# Side-chain swaps in a minibinder against a hemerythrin-like protein

The target is a hemerythrin-like domain-containing protein from Flavobacteriaceae.

Target sequence: MSDFRHRPKDNYSHEATWEQLYVLTGHWQSDILFYQEDLKFLHHLIDKYFLYLTKKENIDVILEIEVNLLDVEKQCNTLLDRINKHLQHLSELVDDPFTYVSDKFRDEHEQLEDDLAQFLKDFRQNRKEVFAITEHMIGGEELIKQLNVLHNKNN

Starting binder sequence: SGEIRREVERLLREAREAIEAGAPPDEIIAAARRAFDRIVNSDELSDEDKSHFLRKLLRYFEASGSKELQRRFRKIFDDM

Structure prediction before any mutation:
């Protein structure tokens, strides 16, 4: 599955069948669910080390990372709700193509795709910041151990 | 441990309610200080639990939208 990316100029969202958009949006749903789990792990990681980080680091840096994590979490949860509603509407369009106005709904699909791409950029930046400050505090070897625990739990 | 958690939750609610009611900044900071001190000085809370409660308190101040309150809250951490 490809990453979220800039749309081709060829109006794919306006030329695809409702079934094709449904499959694509289903993949977005699966991706967002994985990112929700990653966000839960970032919260747990910060919970574990927050007290020590505030003692050893500039508190403003720690608090900025926390604020950004909260924003990314809000984006993720909002997008999941939008994806779920979008999937419901797509399933209705598959059964009855006249349920919704086609161009408006296809524009909504494009906006959802753009918002997903922005979320991914923000998520990757925040995760990088969380790992960087945690690694600074506990060392690379310990961070790798924590990541391996998370990997085994998810697999 | 259940008693300390209930006490901390009460102090957190007091701070949140003061923020939501638009109480004077000194009153809000005093409520936050009470919660902060009870969390940090607890012998019964794990470091992970302390972190969880402190992050919850932080979220109330960030939600307030007040940069003055946020700056004053952050200075409370100077006592750590």
């Amino acid at each position: 599955m490809s990453d979220f990316r800039h749309r081709p100029k060829d109006n794919y969202s306006h030329e695809a069948t409702w079934e094709q958009l449904y499959v694509l949006t289903g993949h977005w749903q699966s991706d967002i669910l994985f990112y929700q789990e990653d966000l839960k792990f970032l919260h747990h990681l910060i919970d574990k080390y927050f007290l020590y980080l505030t003692k050893k680091e500039n508190i403003d840096v720690i608090l900025e990372i926390e604020v950004n994590l909260l924003d990314v979490e809000k984006q993720c949860n909002t997008l999941l709700d939008r994806i779920n509603k979008h999937l419901q509407h797509l399933s209705e369009l598959v059964d009855d193509p006249f349920t919704y106005v086609s161009d408006k709904f296809r524009d909504e699909h494009e906006q959802l795709e753009d918002d997903l791409a922005q979320f991914l950029k923000d998520f990757r930046q925040n995760r990088k910041e969380v790992f960087a400050i945690t690694e600074h505090m506990i060392g690379g070897e310990e961070l790798i151990k924590q990541l391996n625990v998370l990997h085994n739990k998810n697999n | 441990s259940g008693e300390i958690r209930r006490e901390v939750e009460r102090l957190l609610r007091e701070a949140r309610e003061a923020i939501e009611a638009g109480a004077p900044p000194d009153e809000i900071i005093a409520a936050a200080r009470r919660a902060f001190d009870r969390i940090v000085n607890s012998d019964e809370l794990s470091d992970e639990d302390k972190s969880h409660f402190l992050r919850k308190l932080l979220r109330y101040f960030e939600a307030s939208g007040s940069k003055e309150l946020q700056r004053r809250f952050r200075k409370i951490f100077d006592d750590m």

All structures and binding effects here are computed, not measured, and may be mistaken.

## Step 1: E48D/M80V

The starting binder is the current lead. Its Glu48, on helix 3, rests against target Lys48, while its terminal Met80 touches target Leu51 and Lys55. Computationally, the binder carrying E48D/M80V binds far less favorably than the current lead. No reliable pose emerges, and the effects of the two shorter side chains cannot be separated.

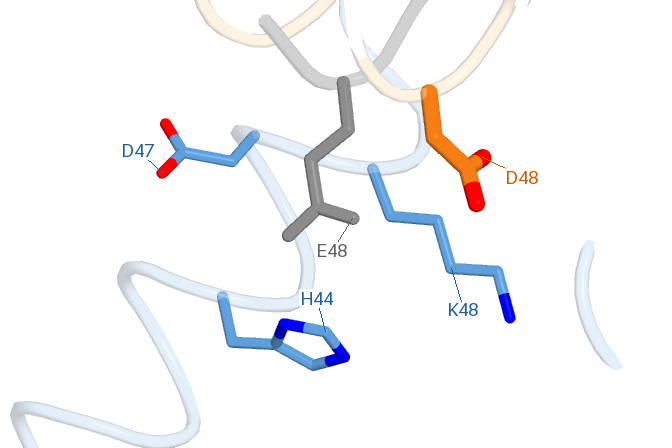
E48D near target His44, Asp47 and Lys48, with the old side chain gray, the new one orange and target residues blue. These views use one predicted model apiece and draw its polar contacts as dashes; the text follows the consensus of the predictions, so the two can differ.

## Step 2: R59K

Binder Arg59, on helix 3, forms a salt bridge with target Glu66 and lies against target Leu70. Swapped into the current lead, R59K is predicted to impair binding. The lysine's contacts are uncertain, but the result suggests that positive charge alone cannot stand in for arginine.

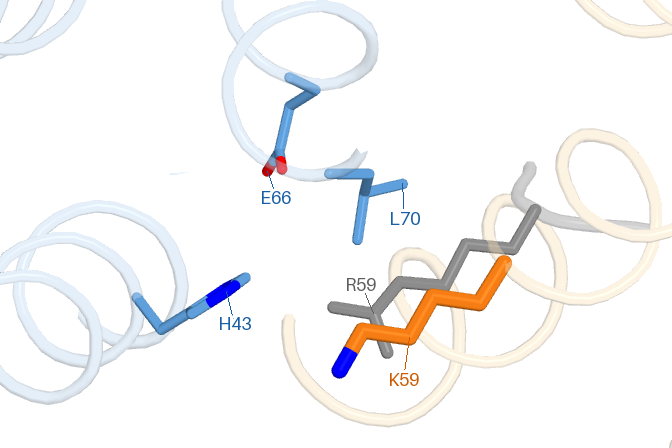
R59K beside target His43, Glu66 and Leu70.

## Step 3: R55W

Binder Arg55, on helix 3, hydrogen-bonds to target His43, touches Ile46 and Phe50, and forms salt bridges with target Asp47 and Glu66. Binding is modelled for R55W, which hurts it greatly. The variant cannot be placed with confidence. Plausibly, this lead depends on the arginine's polar network to hold its position.

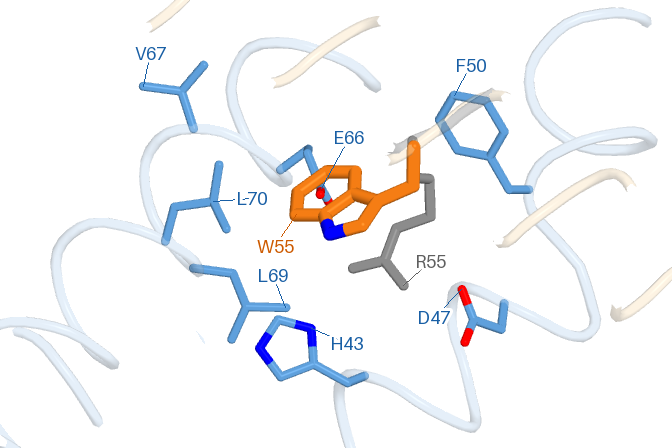
R55W laid onto the earlier pose, near target His43, Asp47, Phe50 and Glu66.

## Step 4: S51K/R55M

This step evaluates S51K/R55M, replacing the same arginine along with binder Ser51, which hydrogen-bonds to the target backbone at Asp47 and Leu51 and touches Phe50. This binder is predicted to bind much more weakly than the current lead. It has no dependable pose. Crowding by lysine or the loss of arginine's polar contacts could be responsible.

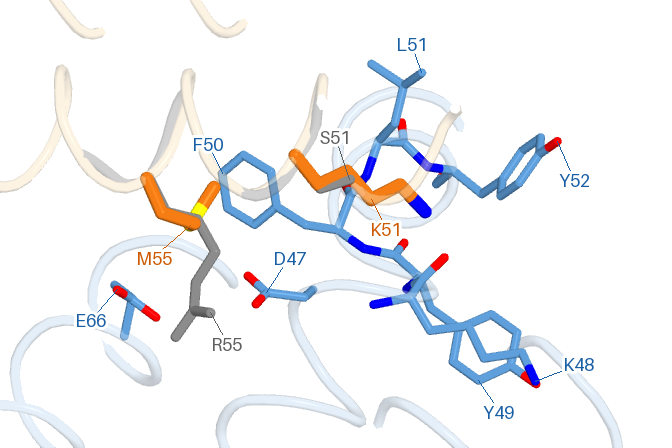
S51K/R55M laid onto the earlier pose, near target Asp47, Phe50, Leu51 and Glu66.

## Step 5: S51V

S51V changes only the binder serine, removing the hydroxyl that can bond to the target backbone. Computationally, this binder compares very unfavorably with the current lead. Its contacts are unresolved, but valine's branched, nonpolar side chain probably suits a close approach to backbone poorly.

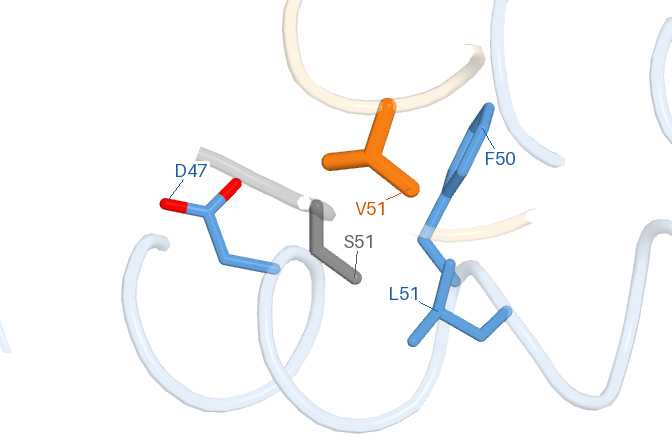
S51V beside target Asp47, Phe50 and Leu51.

## Step 6: S51N

S51N offers the same stretch of target backbone an amide in place of the hydroxyl. Introduced into the current lead, it impairs predicted binding. Again no trustworthy pose results. Asparagine costs less than valine, hinting that polarity helps here but that serine's small size matters too.

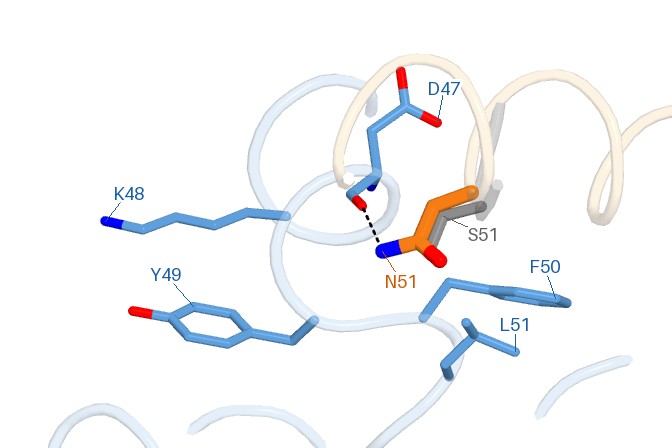
S51N alongside target residues Asp47 through Leu51.

## Step 7: E62A

Binder Glu62, on helix 3, leans on target Val67. Binding is computed for E62A, which helps it greatly, and this variant becomes the current lead.

Ala62 touches both Val67 and Glu66 of the target. Binder Leu58 gains contact with target Phe50 and Ile59, and binder His52 with target Asp47. Meanwhile, binder Ser51 lets go of target Asp47, and binder Arg74 leaves target Leu63. Removing a carboxylate near Glu66 probably relieves repulsion, and the small methyl group may let the helix settle closer.

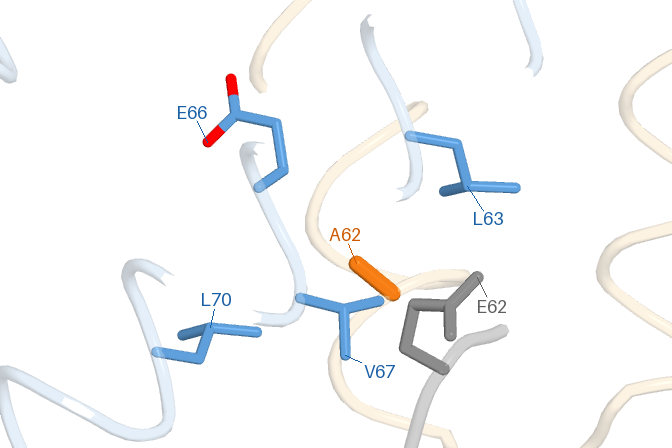
E62A among target Leu63, Glu66, Val67 and Leu70.

## Step 8: R55Q/F77Y

Next comes R55Q/F77Y. Binder Arg55 still bridges target Asp47 and Glu66, while binder Phe77, on helix 4, sits against target Phe50, Thr54 and Ile59. This binder is expected to bind more weakly than the current lead.

Gln55 hydrogen-bonds to target Glu66 and keeps Ile46 and Phe50, but has no salt bridges. Tyr77 retains only target Ile59. Either loss could explain the decline.

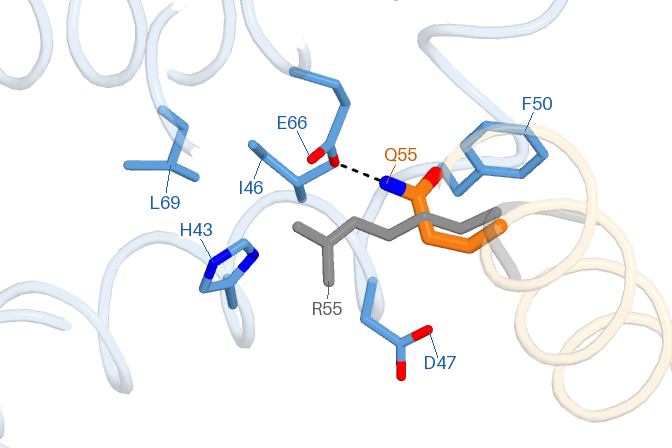
R55Q near target His43, Asp47, Phe50 and Glu66.

## Step 9: R59H/F77V

In the current lead, Arg59 pairs with target Glu66 and Glu73, and Phe77 covers the patch around target Phe50. Computationally, the binder carrying R59H/F77V binds less favorably.

His59 hydrogen-bonds to target Glu66 and touches Leu70, without salt bridges. Val77 reaches only target Ile59, which binder Leu58 no longer touches. Thinner hydrophobic packing is a plausible cause, though neither swap is tested alone.

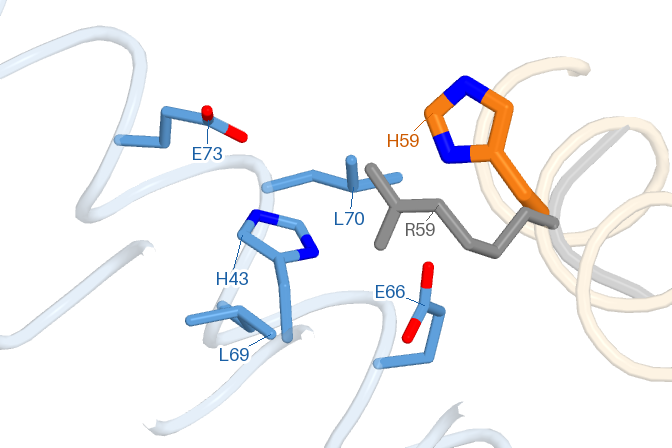
R59H near target Glu66, Leu70 and Glu73.

## Step 10: L54T

Binder Leu54, on helix 3, lies against target Phe50. Swapped into the current lead, L54T is predicted to weaken binding. Thr54 touches target Phe50 and Leu51, but the binder's own Asp47 loses contact with that leucine. A shorter, partly polar side chain probably covers the aromatic ring less well.

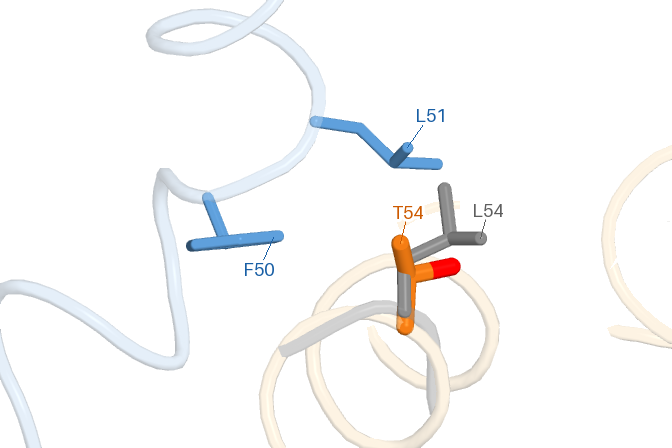
L54T beside target Phe50 and Leu51.

## Step 11: R59Y

R59Y puts an aromatic ring where binder Arg59 meets target Glu66, Leu70 and Glu73. In the model, it neither helps nor hurts binding appreciably, and the current lead keeps arginine.

Tyr59 contacts only target Leu70. Binder Ser51 gains hydrogen bonds to the target backbone, while binder Arg55 loses its salt bridge to target Asp47. Gains may offset losses, and the salt bridges from position 59 appear dispensable.

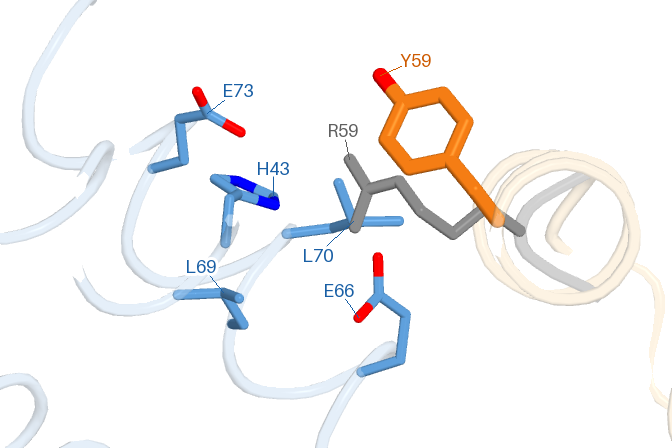
R59Y near target His43, Glu66, Leu70 and Glu73.

## Step 12: A62Y/R74D

This step tests A62Y/R74D. Binder Ala62 adjoins target Glu66 and Val67, and binder Arg74, on helix 4, touches target Ile59 and pairs with Asp60. This binder is predicted to bind far more weakly than the current lead.

Tyr62 keeps only target Val67, and Asp74 touches target Leu63 while bringing negative charge close to Asp60. Binder Arg59 also loses its bridge to target Glu73. Both added bulk and charge repulsion may contribute.

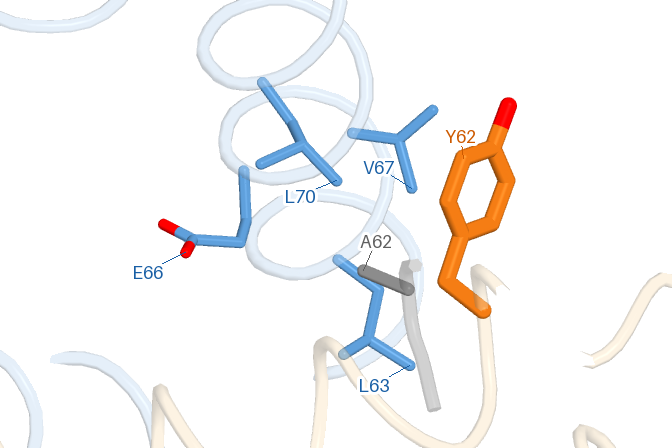
A62Y among target Leu63, Glu66, Val67 and Leu70.

## Step 13: R55W/R74A

R55W/R74A replaces two binder arginines, the first paired with target Asp47 and Glu66, the second with target Asp60. Computationally, this binder compares favorably with the current lead and takes its place.

Trp55 lies against target His43, Ile46, Asp47 and Phe50 and hydrogen-bonds to Glu66. Ala74 hardly reaches the target, and binder Ser51 gains backbone hydrogen bonds. Tryptophan fares badly in step 3, so its effect seems to depend on context, perhaps Ala62, Ala74 or both. Neither new swap can be credited alone.

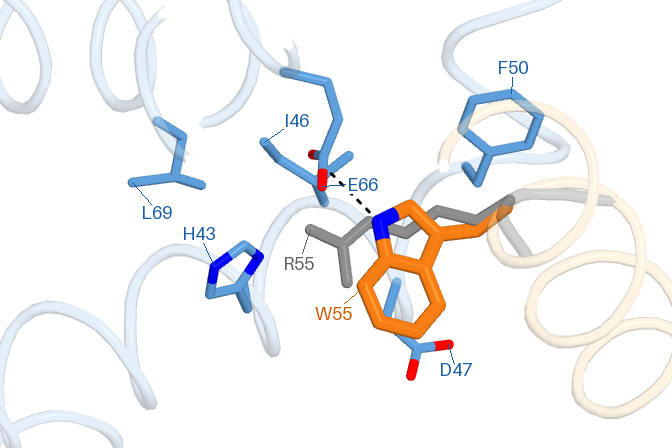
R55W among target His43, Ile46, Asp47, Phe50 and Glu66.

## Step 14: Q70F

Binder Gln70, on helix 4, touches target Leu63. Swapped into the current lead, Q70F sharply impairs predicted binding. Phe70 reaches target Leu63 and Val67, while binder Arg59 loses contact with target Leu70. These modest changes do not explain so large a drop.

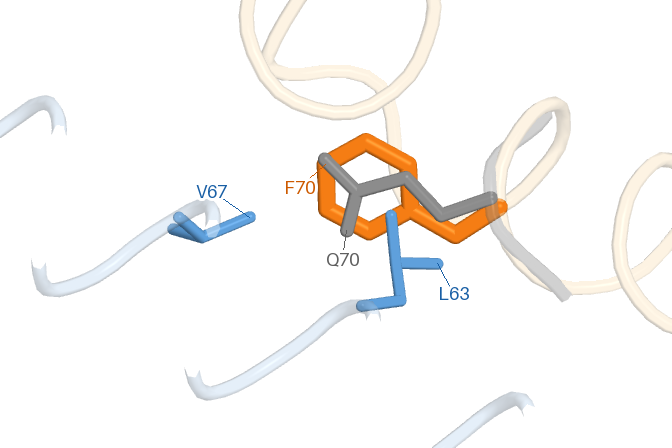
Q70F beside target Leu63 and Val67.

## Step 15: W55H

Binder Trp55 spans target His43, Ile46, Asp47 and Phe50 and donates a hydrogen bond to Glu66. Binding is modelled for W55H, which helps it, making this variant the current lead.

His55 keeps those neighbors and hydrogen-bonds to both Asp47 and Glu66 of the target. With two ring nitrogens to tryptophan's one, histidine probably serves the flanking carboxylates better while still offering a flat packing surface.

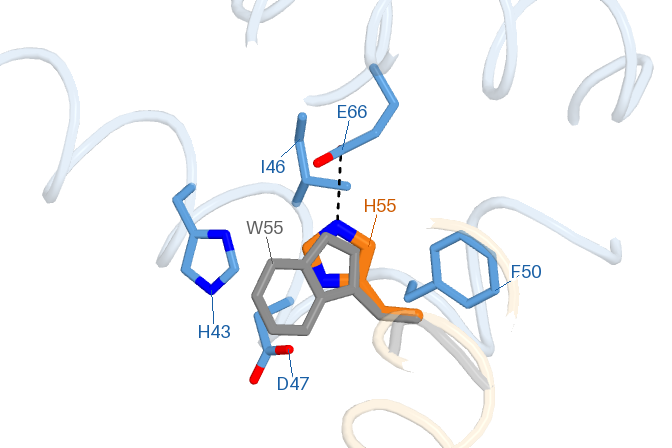
W55H among target His43, Ile46, Asp47, Phe50 and Glu66.

## Step 16: S51I/L54A

Here the swaps are S51I/L54A. Binder Ser51 now hydrogen-bonds to the target backbone at Asp47, Lys48, Phe50 and Leu51, and binder Leu54 rests on Phe50. This binder is expected to bind much more weakly than the current lead.

Ile51 touches target Leu51 but makes none of those bonds, and Ala54 only grazes Phe50. Binder Asp47 and His52 lose their target contacts too. Lost hydrogen bonding and reduced packing may both loosen this end of the helix.

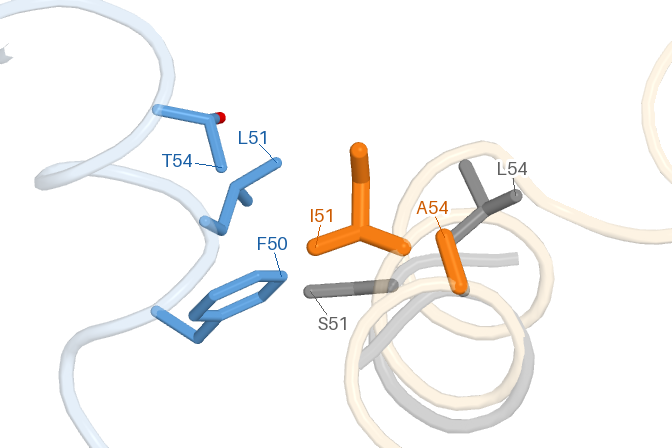
S51I/L54A near target Phe50, Leu51 and Thr54, with the old binder laid onto the new pose.

## What this target wants from a binder

The best design overall comes from step 15. It carries R55H/E62A/R74A relative to the start and is predicted to bind far better, with a confidently modelled interface.

Final binder sequence: SGEIRREVERLLREAREAIEAGAPPDEIIAAARRAFDRIVNSDELSDEDKSHFLHKLLRYFAASGSKELQRRFAKIFDDM

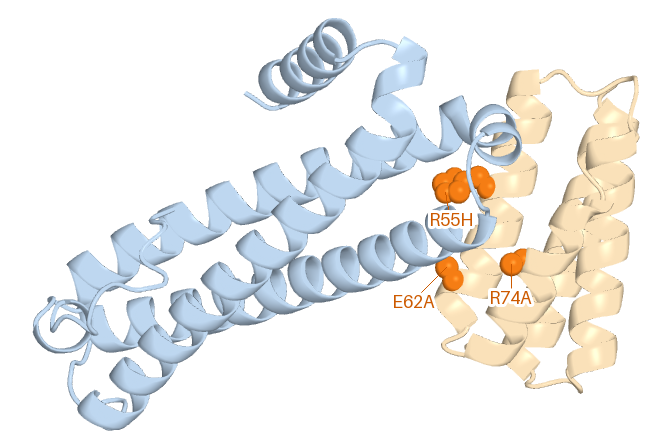
The final complex, with the target pale blue, the binder pale orange and side chains that differ from the start as orange spheres.

The predictions favor an interface carried by binder helix 3. Position 51 does best with a small hydrogen-bonding serine against the target backbone. Position 62 prefers alanine to glutamate beside target Glu66 and Val67, the largest predicted gain. With Ala62 and Ala74 present, position 55 favors histidine, which links target Asp47 and Glu66. Position 59 accepts arginine or tyrosine, both large enough to lie against target Leu70.

Binder Leu54, Leu58 and Phe77 supply hydrophobic cover for target Phe50, although only Leu54 is tested alone. Binder position 74 can do without its salt bridge.

On the binder, the predictions argue against larger residues at 51, smaller ones at 54, lysine at 59 and phenylalanine at 70. Paired swaps also cast doubt, less directly, on tyrosine at 62, aspartate at 74, replacing Phe77, and shortening Glu48 and Met80.